# Shaping a Nanobody Against a Rhodobacterales Arginine Transporter

A tyrosine on a helix, with apolar side chains and lysines nearby, marked the binding site on the target, an arginine transporter from Rhodobacterales. The binder was a nanobody (VHH) of 124 residues. Every gain, loss and tie described here was a computational estimate, as was every structure, and none was measured.

Target sequence, possibly a single domain of the protein: MRFPLIAATAALILTTAVAAEAGPVSRACLASDSKARSYALCRCLQQVANQTLDRSDQRLAAKIFRKPQMAQDIKMSDSRSHEVFWTKYKSFGATASRSCS

Starting nanobody: EVQLVESGGGVVQPGRSLRLSCAASGFTFSSYNMHWVRQAPGKGLEWIGNIWPGGSTNYNPSLKSLVTISRDDSTNTLYLQMNSLRAEDTAIYYCARSEVTPFGGLFLFFLDSWGKGTLVTVSS

Here is the predicted structure of the unmutated complex.
């Protein structure tokens, strides 16, 4: 009566993908109908977003990528949070222009 | 207040030409990069092209042979000339403005002012 207990703890190495490569901005960029989209461009945009936008800003930016006309609604909003977001969004765009082109 | 008003849409026969206009007000039109964008029924937005201050243009490569963008800064008017129209050119055509300097195919994501659009239907 002998069971060799080989606890093969298969250490499931869940390599967590770097958040910079899999985030709301890159997902919305890849899902867009833009003919200029590429994995490289969308990845670069997410890296810039990680440096310039907080998480809630990134979700709002992703909504603009899916529905570009929404940018006008946010810009024209009387909401203080939208005014603050718009300033950061323009900075994101300017940084992306320098870094991702 | 920034306003962009497109006009010149309607029903046209295939093979014909059409010129769209966009009247701009509420900003210094001559200082801004201006864009045309379209949306076919059930499709996403498609960037057509832009025109810089000073008149240089940049076009969507798939549309370059079919369209010409021009501007008249004395009348604050943006134009889109379309030639040899086809059924697939049926769309709502929008005039738009950007504050951010556009780059590499990302123009669509940074257009901050839009007109309401004008419908072009290409049909027999």
């Amino acid at each position: 009566m002998r069971f060799p207990l080989i606890a093969a703890t298969a250490a499931l190495i869940l390599t967590t993908a770097v958040a910079a490569e899999a985030g709301p901005v890159s997902r919305a960029c890849l899902a867009s109908d833009s003919k200029a989209r590429s994995y490289a461009l969308c990845r670069c945009l997410q890296q810039v977003a990680n440096q310039t936008l907080d998480r809630s800003d990134q979700r709002l930016a992703a909504k603009i990528f899916r529905k570009p006309q929404m940018a006008q609604d946010i810009k024209m909003s009387d909401s203080r949070s939208h005014e603050v977001f718009w300033t950061k969004y323009k900075s994101f765009g300017a940084t992306a222009s320098r870094s991702c082109s | 207040e920034v306003q962009l008003v497109e006009s010149g849409g309607g029903v046209v026969q295939p093979g014909r030409s059409l010129r769209l206009s966009c009247a701009a007000s509420g900003f210094t039109f001559s200082s801004y990069n201006m864009h045309w964008v379209r949306q076919a029924p059930g499709k996403g937005l498609e960037w057509i092209g832009n025109i810089w201050p000073g008149g240089s243009t940049n076009y969507n490569p798939s549309l370059k042979s079919l369209v010409t963008i021009s501007r008249d800064d004395s009348t604050n008017t943006l134009y889109l000339q379309m030639n040899s129209l086809r059924a697939e050119d049926t769309a709502i055509y929008y005039c738009a403005r950007s504050e951010v300097t556009p780059f590499g195919g990302l123009f669509l994501f940074f257009l901050d002012s839009w007109g309401k659009g004008t419908l072009v239907t290409v049909s027999s």

Residues are numbered sequentially along each chain, without an antibody numbering scheme. In the starting model, most contacts came from the nanobody's third complementarity-determining region, CDR3. Its Phe109 and Phe110 met the target's tyrosine, Tyr89, while its Glu99 and Asp112 formed salt bridges with target lysines. From the framework, Leu45 and Trp114 rested against target Pro68. In each round, a script made one replacement in the parent sequence, meaning the best design up to that point.

## Round 1: F110Y

The CDR3 replacement F110Y was predicted to be strongly deleterious. Binder Phe110 had packed against target Tyr89, Phe92 and Gly93, whereas the variant could not be placed with confidence. Tyrosine adds only a hydroxyl, which suggested that this largely apolar patch lacked either room or a hydrogen-bonding partner for it.

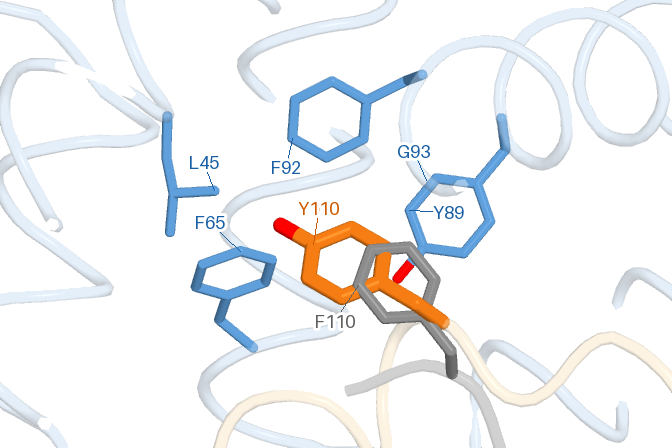
F110Y, with the old side chain in gray, the new one in orange, and target residues including Tyr89, Phe92 and Gly93 in blue. Only one of the repeated predictions is pictured each time, with dashes for its possible hydrogen bonds; the description keeps to bonds found in a majority of the models.

## Round 2: T101N

T101N outperformed the parent sequence in silico and was carried forward. In CDR3, Thr101 had only grazed target Ser97, and Asn101 made no lasting contact in this model. Binder Glu99, however, gained packing against target Lys90, so the benefit may have come indirectly, through the shape of the loop.

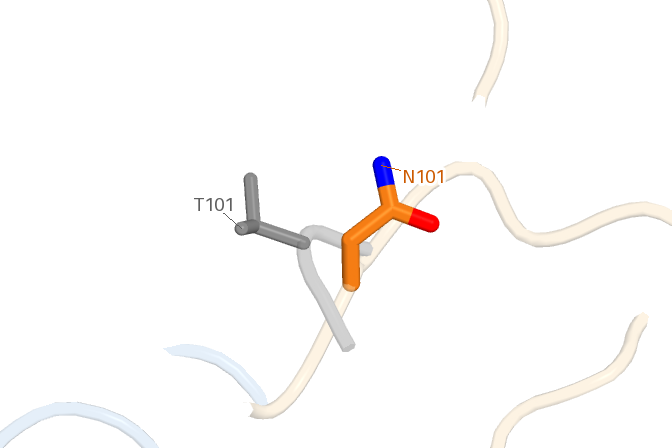
T101N, with no target residue near enough to be drawn.

## Round 3: D112V

D112V was computed to be highly unfavorable. Near the end of CDR3, Asp112 had lain against target Lys75 and Trp86, forming a salt bridge with the lysine. Valine touched target Ala71 and Trp86 but had no charge to offer. The lost ion pair probably outweighed both this packing and a new contact between binder Leu108 and target Ser34.

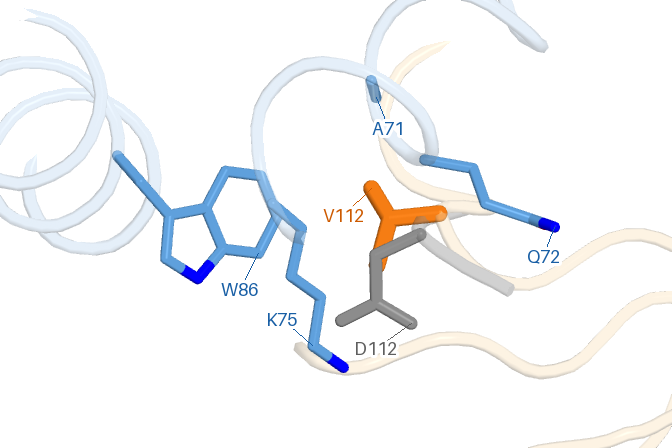
D112V beside target Ala71, Gln72, Lys75 and Trp86.

## Round 4: E99Q

With E99Q, the nanobody underperformed in silico by a wide margin. Glu99, early in CDR3, had formed salt bridges with target Lys75 and Lys90 and packed against the latter. The variant yielded no reliable binding geometry. Glutamine is similar in shape but uncharged, so it apparently gave up the ionic attraction without supplying anything in return.

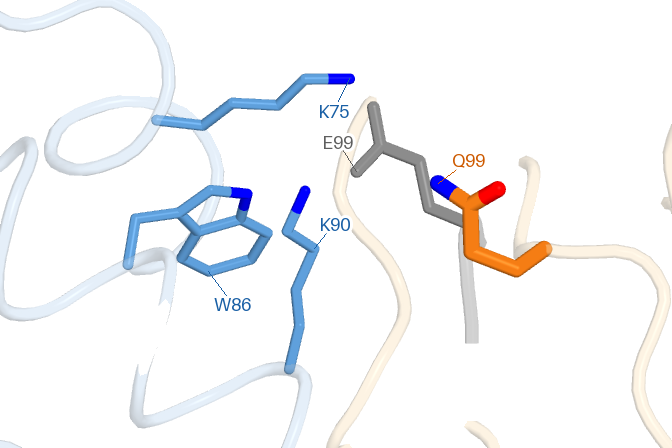
E99Q laid onto the parent's pose, near target Lys75, Trp86 and Lys90.

## Round 5: P102L

P102L was predicted to be beneficial and joined T101N in the parent sequence. Binder Pro102 had brushed target Ser97, and leucine made only glancing contact with target Gly93 and Ser97. Such light contacts explained little, although removing proline's backbone constraint may have let CDR3 settle more comfortably.

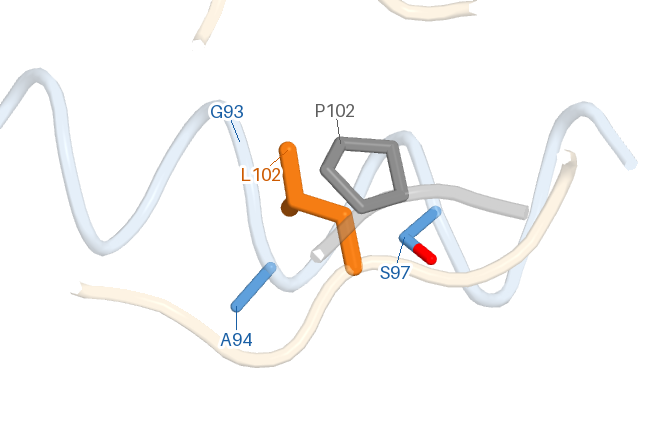
P102L near target Gly93, Ala94 and Ser97.

## Round 6: D112K

The charge reversal D112K was predicted to be severely deleterious. Binder Asp112 had paired with target Lys75 and leaned on target Trp86, but with lysine no dependable pose emerged. Repulsion had plausibly replaced attraction, particularly since binder Arg97 had already placed a positive charge near that target lysine in the starting model.

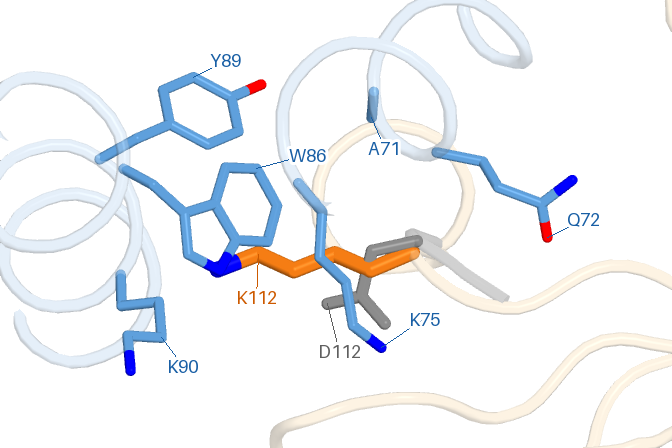
D112K superimposed on the parent's pose, with target residues including Lys75, Trp86 and Lys90.

## Round 7: F109L

F109L greatly underperformed the parent sequence in silico. The ring of CDR3 Phe109 had touched target Cys29, Ser32, Leu45 and Phe65, while its backbone hydrogen-bonded to target Tyr89. Leucine preserved that bond but packed only against Phe65. Hydrophobicity alone seemed insufficient where a broad, flat ring had spanned several parts of the target.

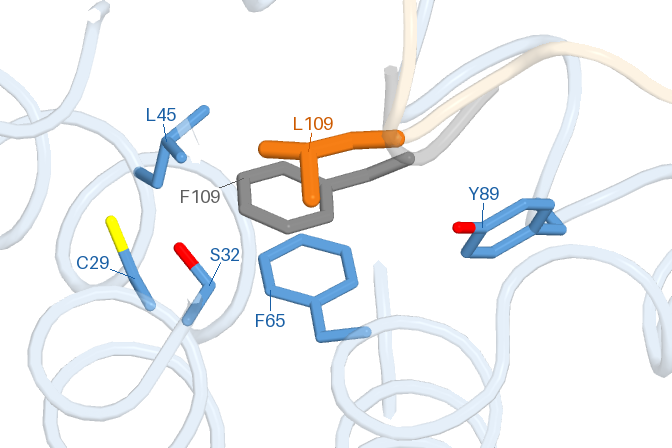
F109L among target Cys29, Ser32, Leu45, Phe65 and Tyr89.

## Round 8: G104T

G104T was predicted to be neutral, and the parent sequence stayed as it was. In the middle of CDR3, Gly104 had scarcely reached target Ser101, whereas threonine packed against target Ser97. There was evidently space for a small side chain, but the added contact brought no clear advantage.

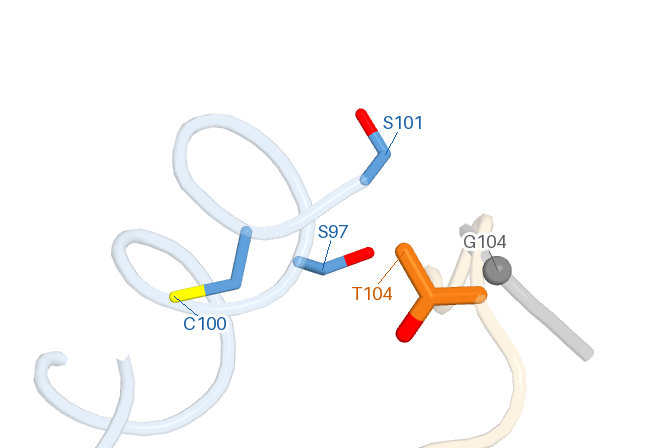
G104T alongside target Ser97, Cys100 and Ser101.

## Round 9: F109V

The replacement F109V was computed to be unfavorable. Like leucine, valine kept the backbone bond to target Tyr89 and the packing against Phe65 but missed target Cys29, Ser32 and Leu45. Binder Phe110 also lost a contact with target Phe65. Reduced packing was the likely cost, though the contacts did not explain why valine suffered less than the larger leucine.

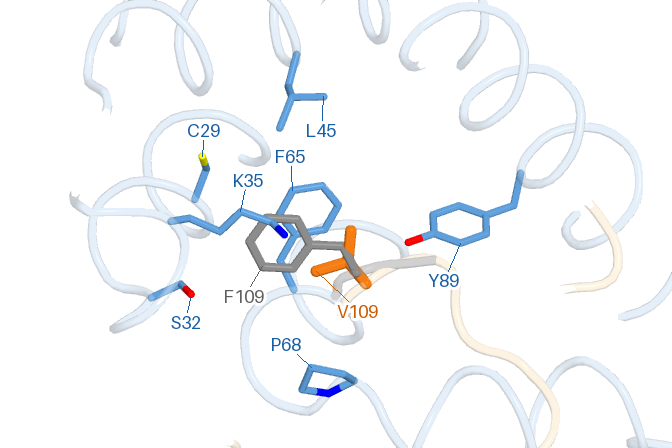
F109V with target residues including Cys29, Leu45, Phe65 and Tyr89.

## Round 10: F110W

Enlarging a ring through F110W was predicted to be highly deleterious. In the parent, binder Phe110 nestled among target Phe65, Tyr89, Phe92 and Gly93, while the variant had no trustworthy placement. A helical glycine leaves a shallow hollow over which a ring can lie, and tryptophan may have been too bulky for this one.

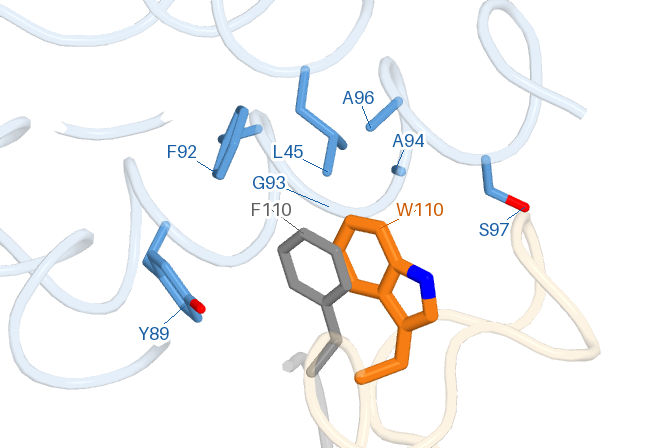
F110W overlaid on the parent's pose, with target residues including Tyr89, Phe92, Gly93 and Ala96.

## Round 11: F107S

F107S was computed to be favorable, and the parent sequence became T101N/P102L/F107S. Neither phenylalanine nor serine at this CDR3 position held a persistent contact with the target, but framework Gly44 gained a backbone hydrogen bond to target Asp33. Exchanging a large apolar group for a small polar one may have suited a position outside the interface and subtly altered how the nanobody sat.

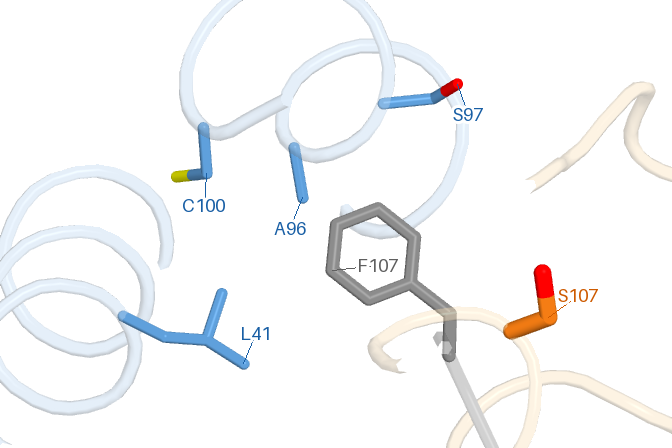
F107S shown with target Leu41, Ala96, Ser97 and Cys100.

## Round 12: F110G

In silico, F110G underperformed severely. Binder Phe110 had contacted target Phe65, Tyr89, Phe92, Gly93 and Ala96, and glycine maintained none of this packing. The pose shifted, and binder Gly44 lost its bond to target Asp33, as did binder Asp112 its salt bridge to target Lys75. The ring thus appeared to help position the whole nanobody.

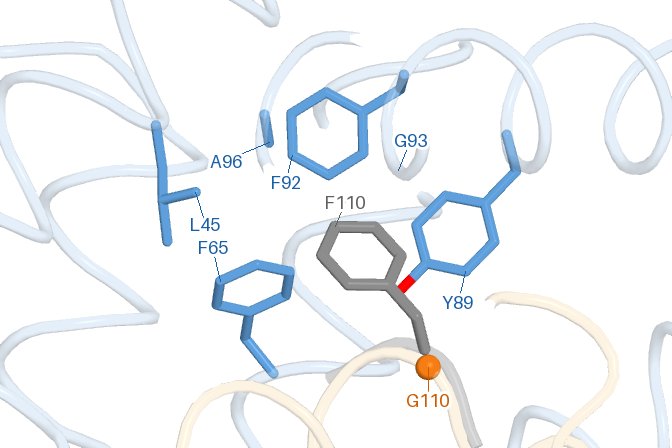
F110G facing target residues including Phe65, Tyr89, Phe92 and Gly93.

## Round 13: F109Q

F109Q was computed to be strongly unfavorable. Glutamine retained only the contact with target Phe65 and the backbone bond to Tyr89, its polar amide presumably a poor substitute for the ring. Binder Leu108 gained packing against target Pro68, but binder Val100 parted from target Ala94, and binder Ser113 lost a hydrogen bond to target Lys75.

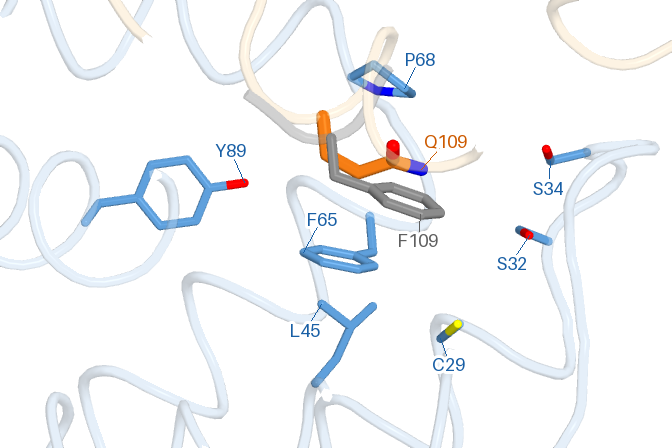
F109Q amid target residues including Cys29, Ser32, Phe65 and Tyr89.

## Round 14: G104P

G104P was predicted to be deleterious by a large margin. Neither residue steadily touched the target, yet contacts changed along CDR3. Binder Leu102 and Phe103 gained packing, while binder Glu99 and Ser113 lost hydrogen bonds to target Trp86 and Lys75, respectively, and binder Phe109 left target Leu45. Since threonine had been tolerated here, proline's restricted backbone was a likelier cause than the mere presence of a side chain.

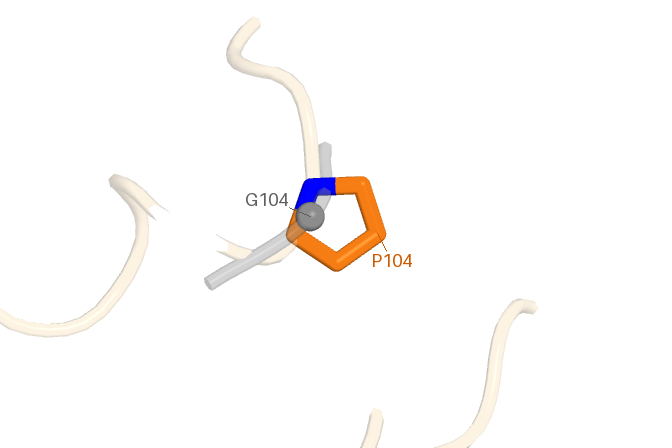
G104P, with no target residue within drawing distance.

## Round 15: F110R

Introducing a charge with F110R was computed to be very unfavorable. The close fit of binder Phe110 around target Tyr89, Phe92 and Gly93 gave way to a complex that could not be modelled confidently. Burying arginine's charged group among apolar residues would be costly, and the target's neighboring lysines probably made the region still less hospitable.

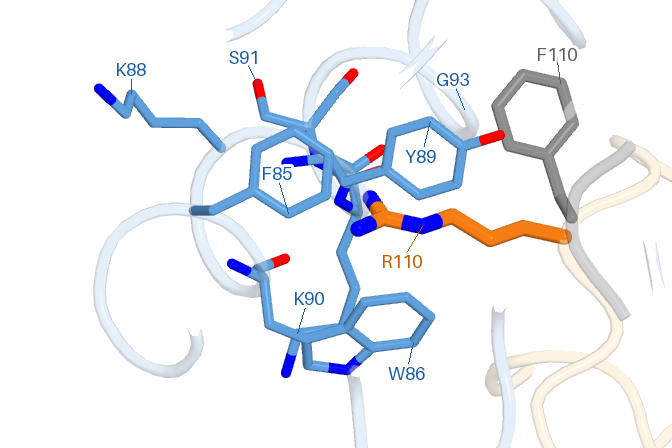
F110R laid onto the parent's pose, with target residues including Trp86, Lys88, Tyr89 and Lys90.

## Round 16: D112H

D112H underperformed the parent sequence in silico. Histidine gave up aspartate's contacts with target Lys75 and Trp86, instead packing against target Ala71 and Tyr89 and hydrogen-bonding to the tyrosine. Among other changes, target Asp33 bonded to binder Gln39 and Leu45 in place of Gly44, and binder Ser113 released target Lys75. The new bonds may explain why histidine cost less than valine or lysine, although they apparently could not replace the salt bridge.

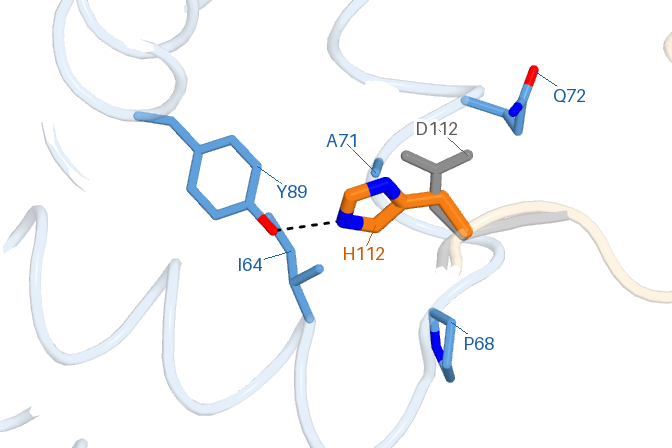
D112H with the old binder laid onto the new pose, near target residues including Ala71, Gln72 and Tyr89.

## Round 17: F103P

F103P was predicted to be deleterious. By this stage CDR3 Phe103 only skimmed target Ser101, whereas proline packed against target Leu41 and Ser101. However, binder Glu99 lost its hydrogen bond to target Trp86 and its packing against Lys90, and binder Val100 lost touch with target Ala94. Stiffening the loop may have improved local contact at the expense of its neighbors.

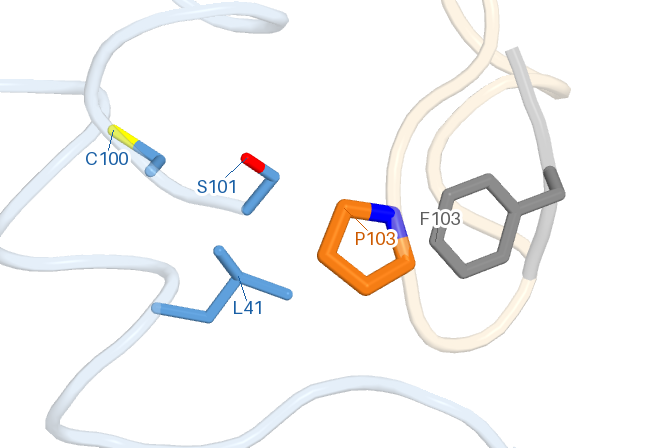
F103P with the old binder laid onto the new pose, beside target Leu41, Cys100 and Ser101.

## Round 18: E99F

The replacement E99F was predicted to be neutral and was not retained. Binder Glu99 had packed against target Lys75 and Lys90, with a salt bridge to Lys90 and a hydrogen bond to Trp86. Phenylalanine instead lay against target Trp86, Tyr89 and Lys90, while binder Gly44 and Val100 lost contacts. Aromatic packing seemed to compensate for the missing charge in a way that glutamine could not.

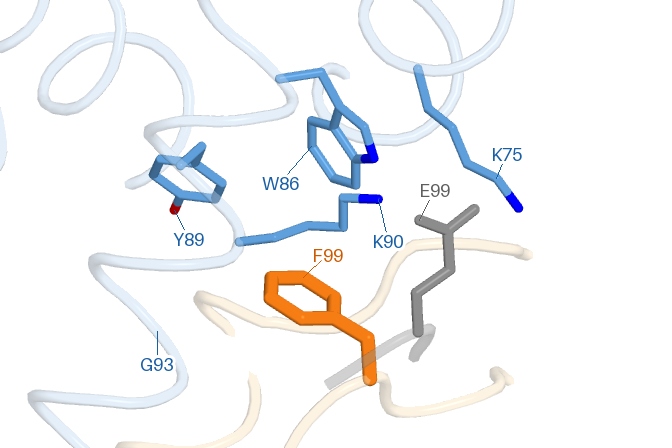
E99F next to target residues including Lys75, Trp86, Tyr89 and Lys90.

## Round 19: F109R

F109R underperformed heavily in silico. Arginine kept the backbone bond to target Tyr89 and the contact with Phe65, but lost the ring's packing against target Cys29, Ser32 and Leu45. Binder Gly44, Glu99 and Val100 also shed contacts. Because the backbone bond survived every replacement of Phe109, the preference for phenylalanine most likely arose from its side chain.

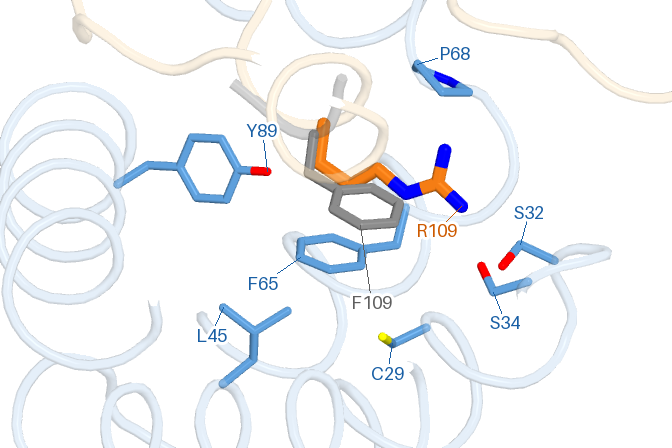
F109R with target residues including Cys29, Ser32, Leu45 and Phe65.

## The resulting design and the target's preferences

The best design carried T101N/P102L/F107S and far outperformed the starting nanobody in silico.

Final nanobody: EVQLVESGGGVVQPGRSLRLSCAASGFTFSSYNMHWVRQAPGKGLEWIGNIWPGGSTNYNPSLKSLVTISRDDSTNTLYLQMNSLRAEDTAIYYCARSEVNLFGGLSLFFLDSWGKGTLVTVSS

Its interface was predicted with confidence and included a backbone hydrogen bond between binder Asn101 and target Ser97 that had not been evident when the replacement was made.

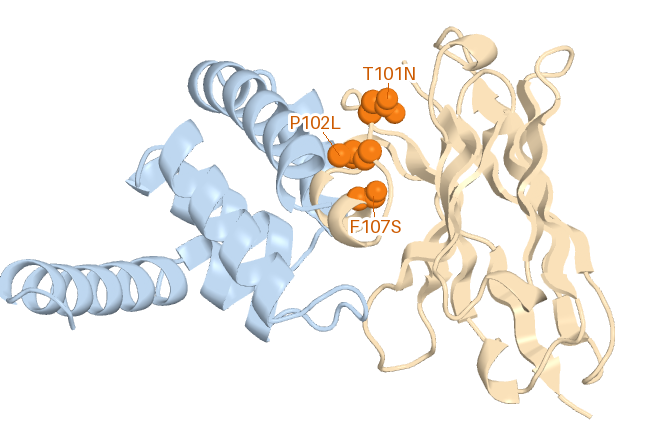
The final complex, with the target in pale blue, the binder in pale orange and side chains differing from the start as orange spheres.

Above all, the predictions favored phenylalanine at binder positions 109 and 110, the first spanning target Cys29, Ser32, Leu45 and Phe65 and the second covering the helix around target Tyr89, Phe92 and Gly93. They also favored aspartate at binder position 112, paired with target Lys75. Binder position 99 accepted either glutamate for the target's lysines or phenylalanine for its aromatic residues, but not glutamine. Binder Val100, Leu106 and Ser113 and framework Gly44, Leu45, Glu46 and Trp114 supplied further contacts, although their preferences went untested.

The predicted gains came from CDR3 positions with little direct contact, where asparagine at 101, leucine at 102 and serine at 107 were preferred. The models argued against shrinking either central phenylalanine, making either polar or charged, enlarging the ring at 110, removing or reversing the charge at 112, and placing proline at 103 or 104.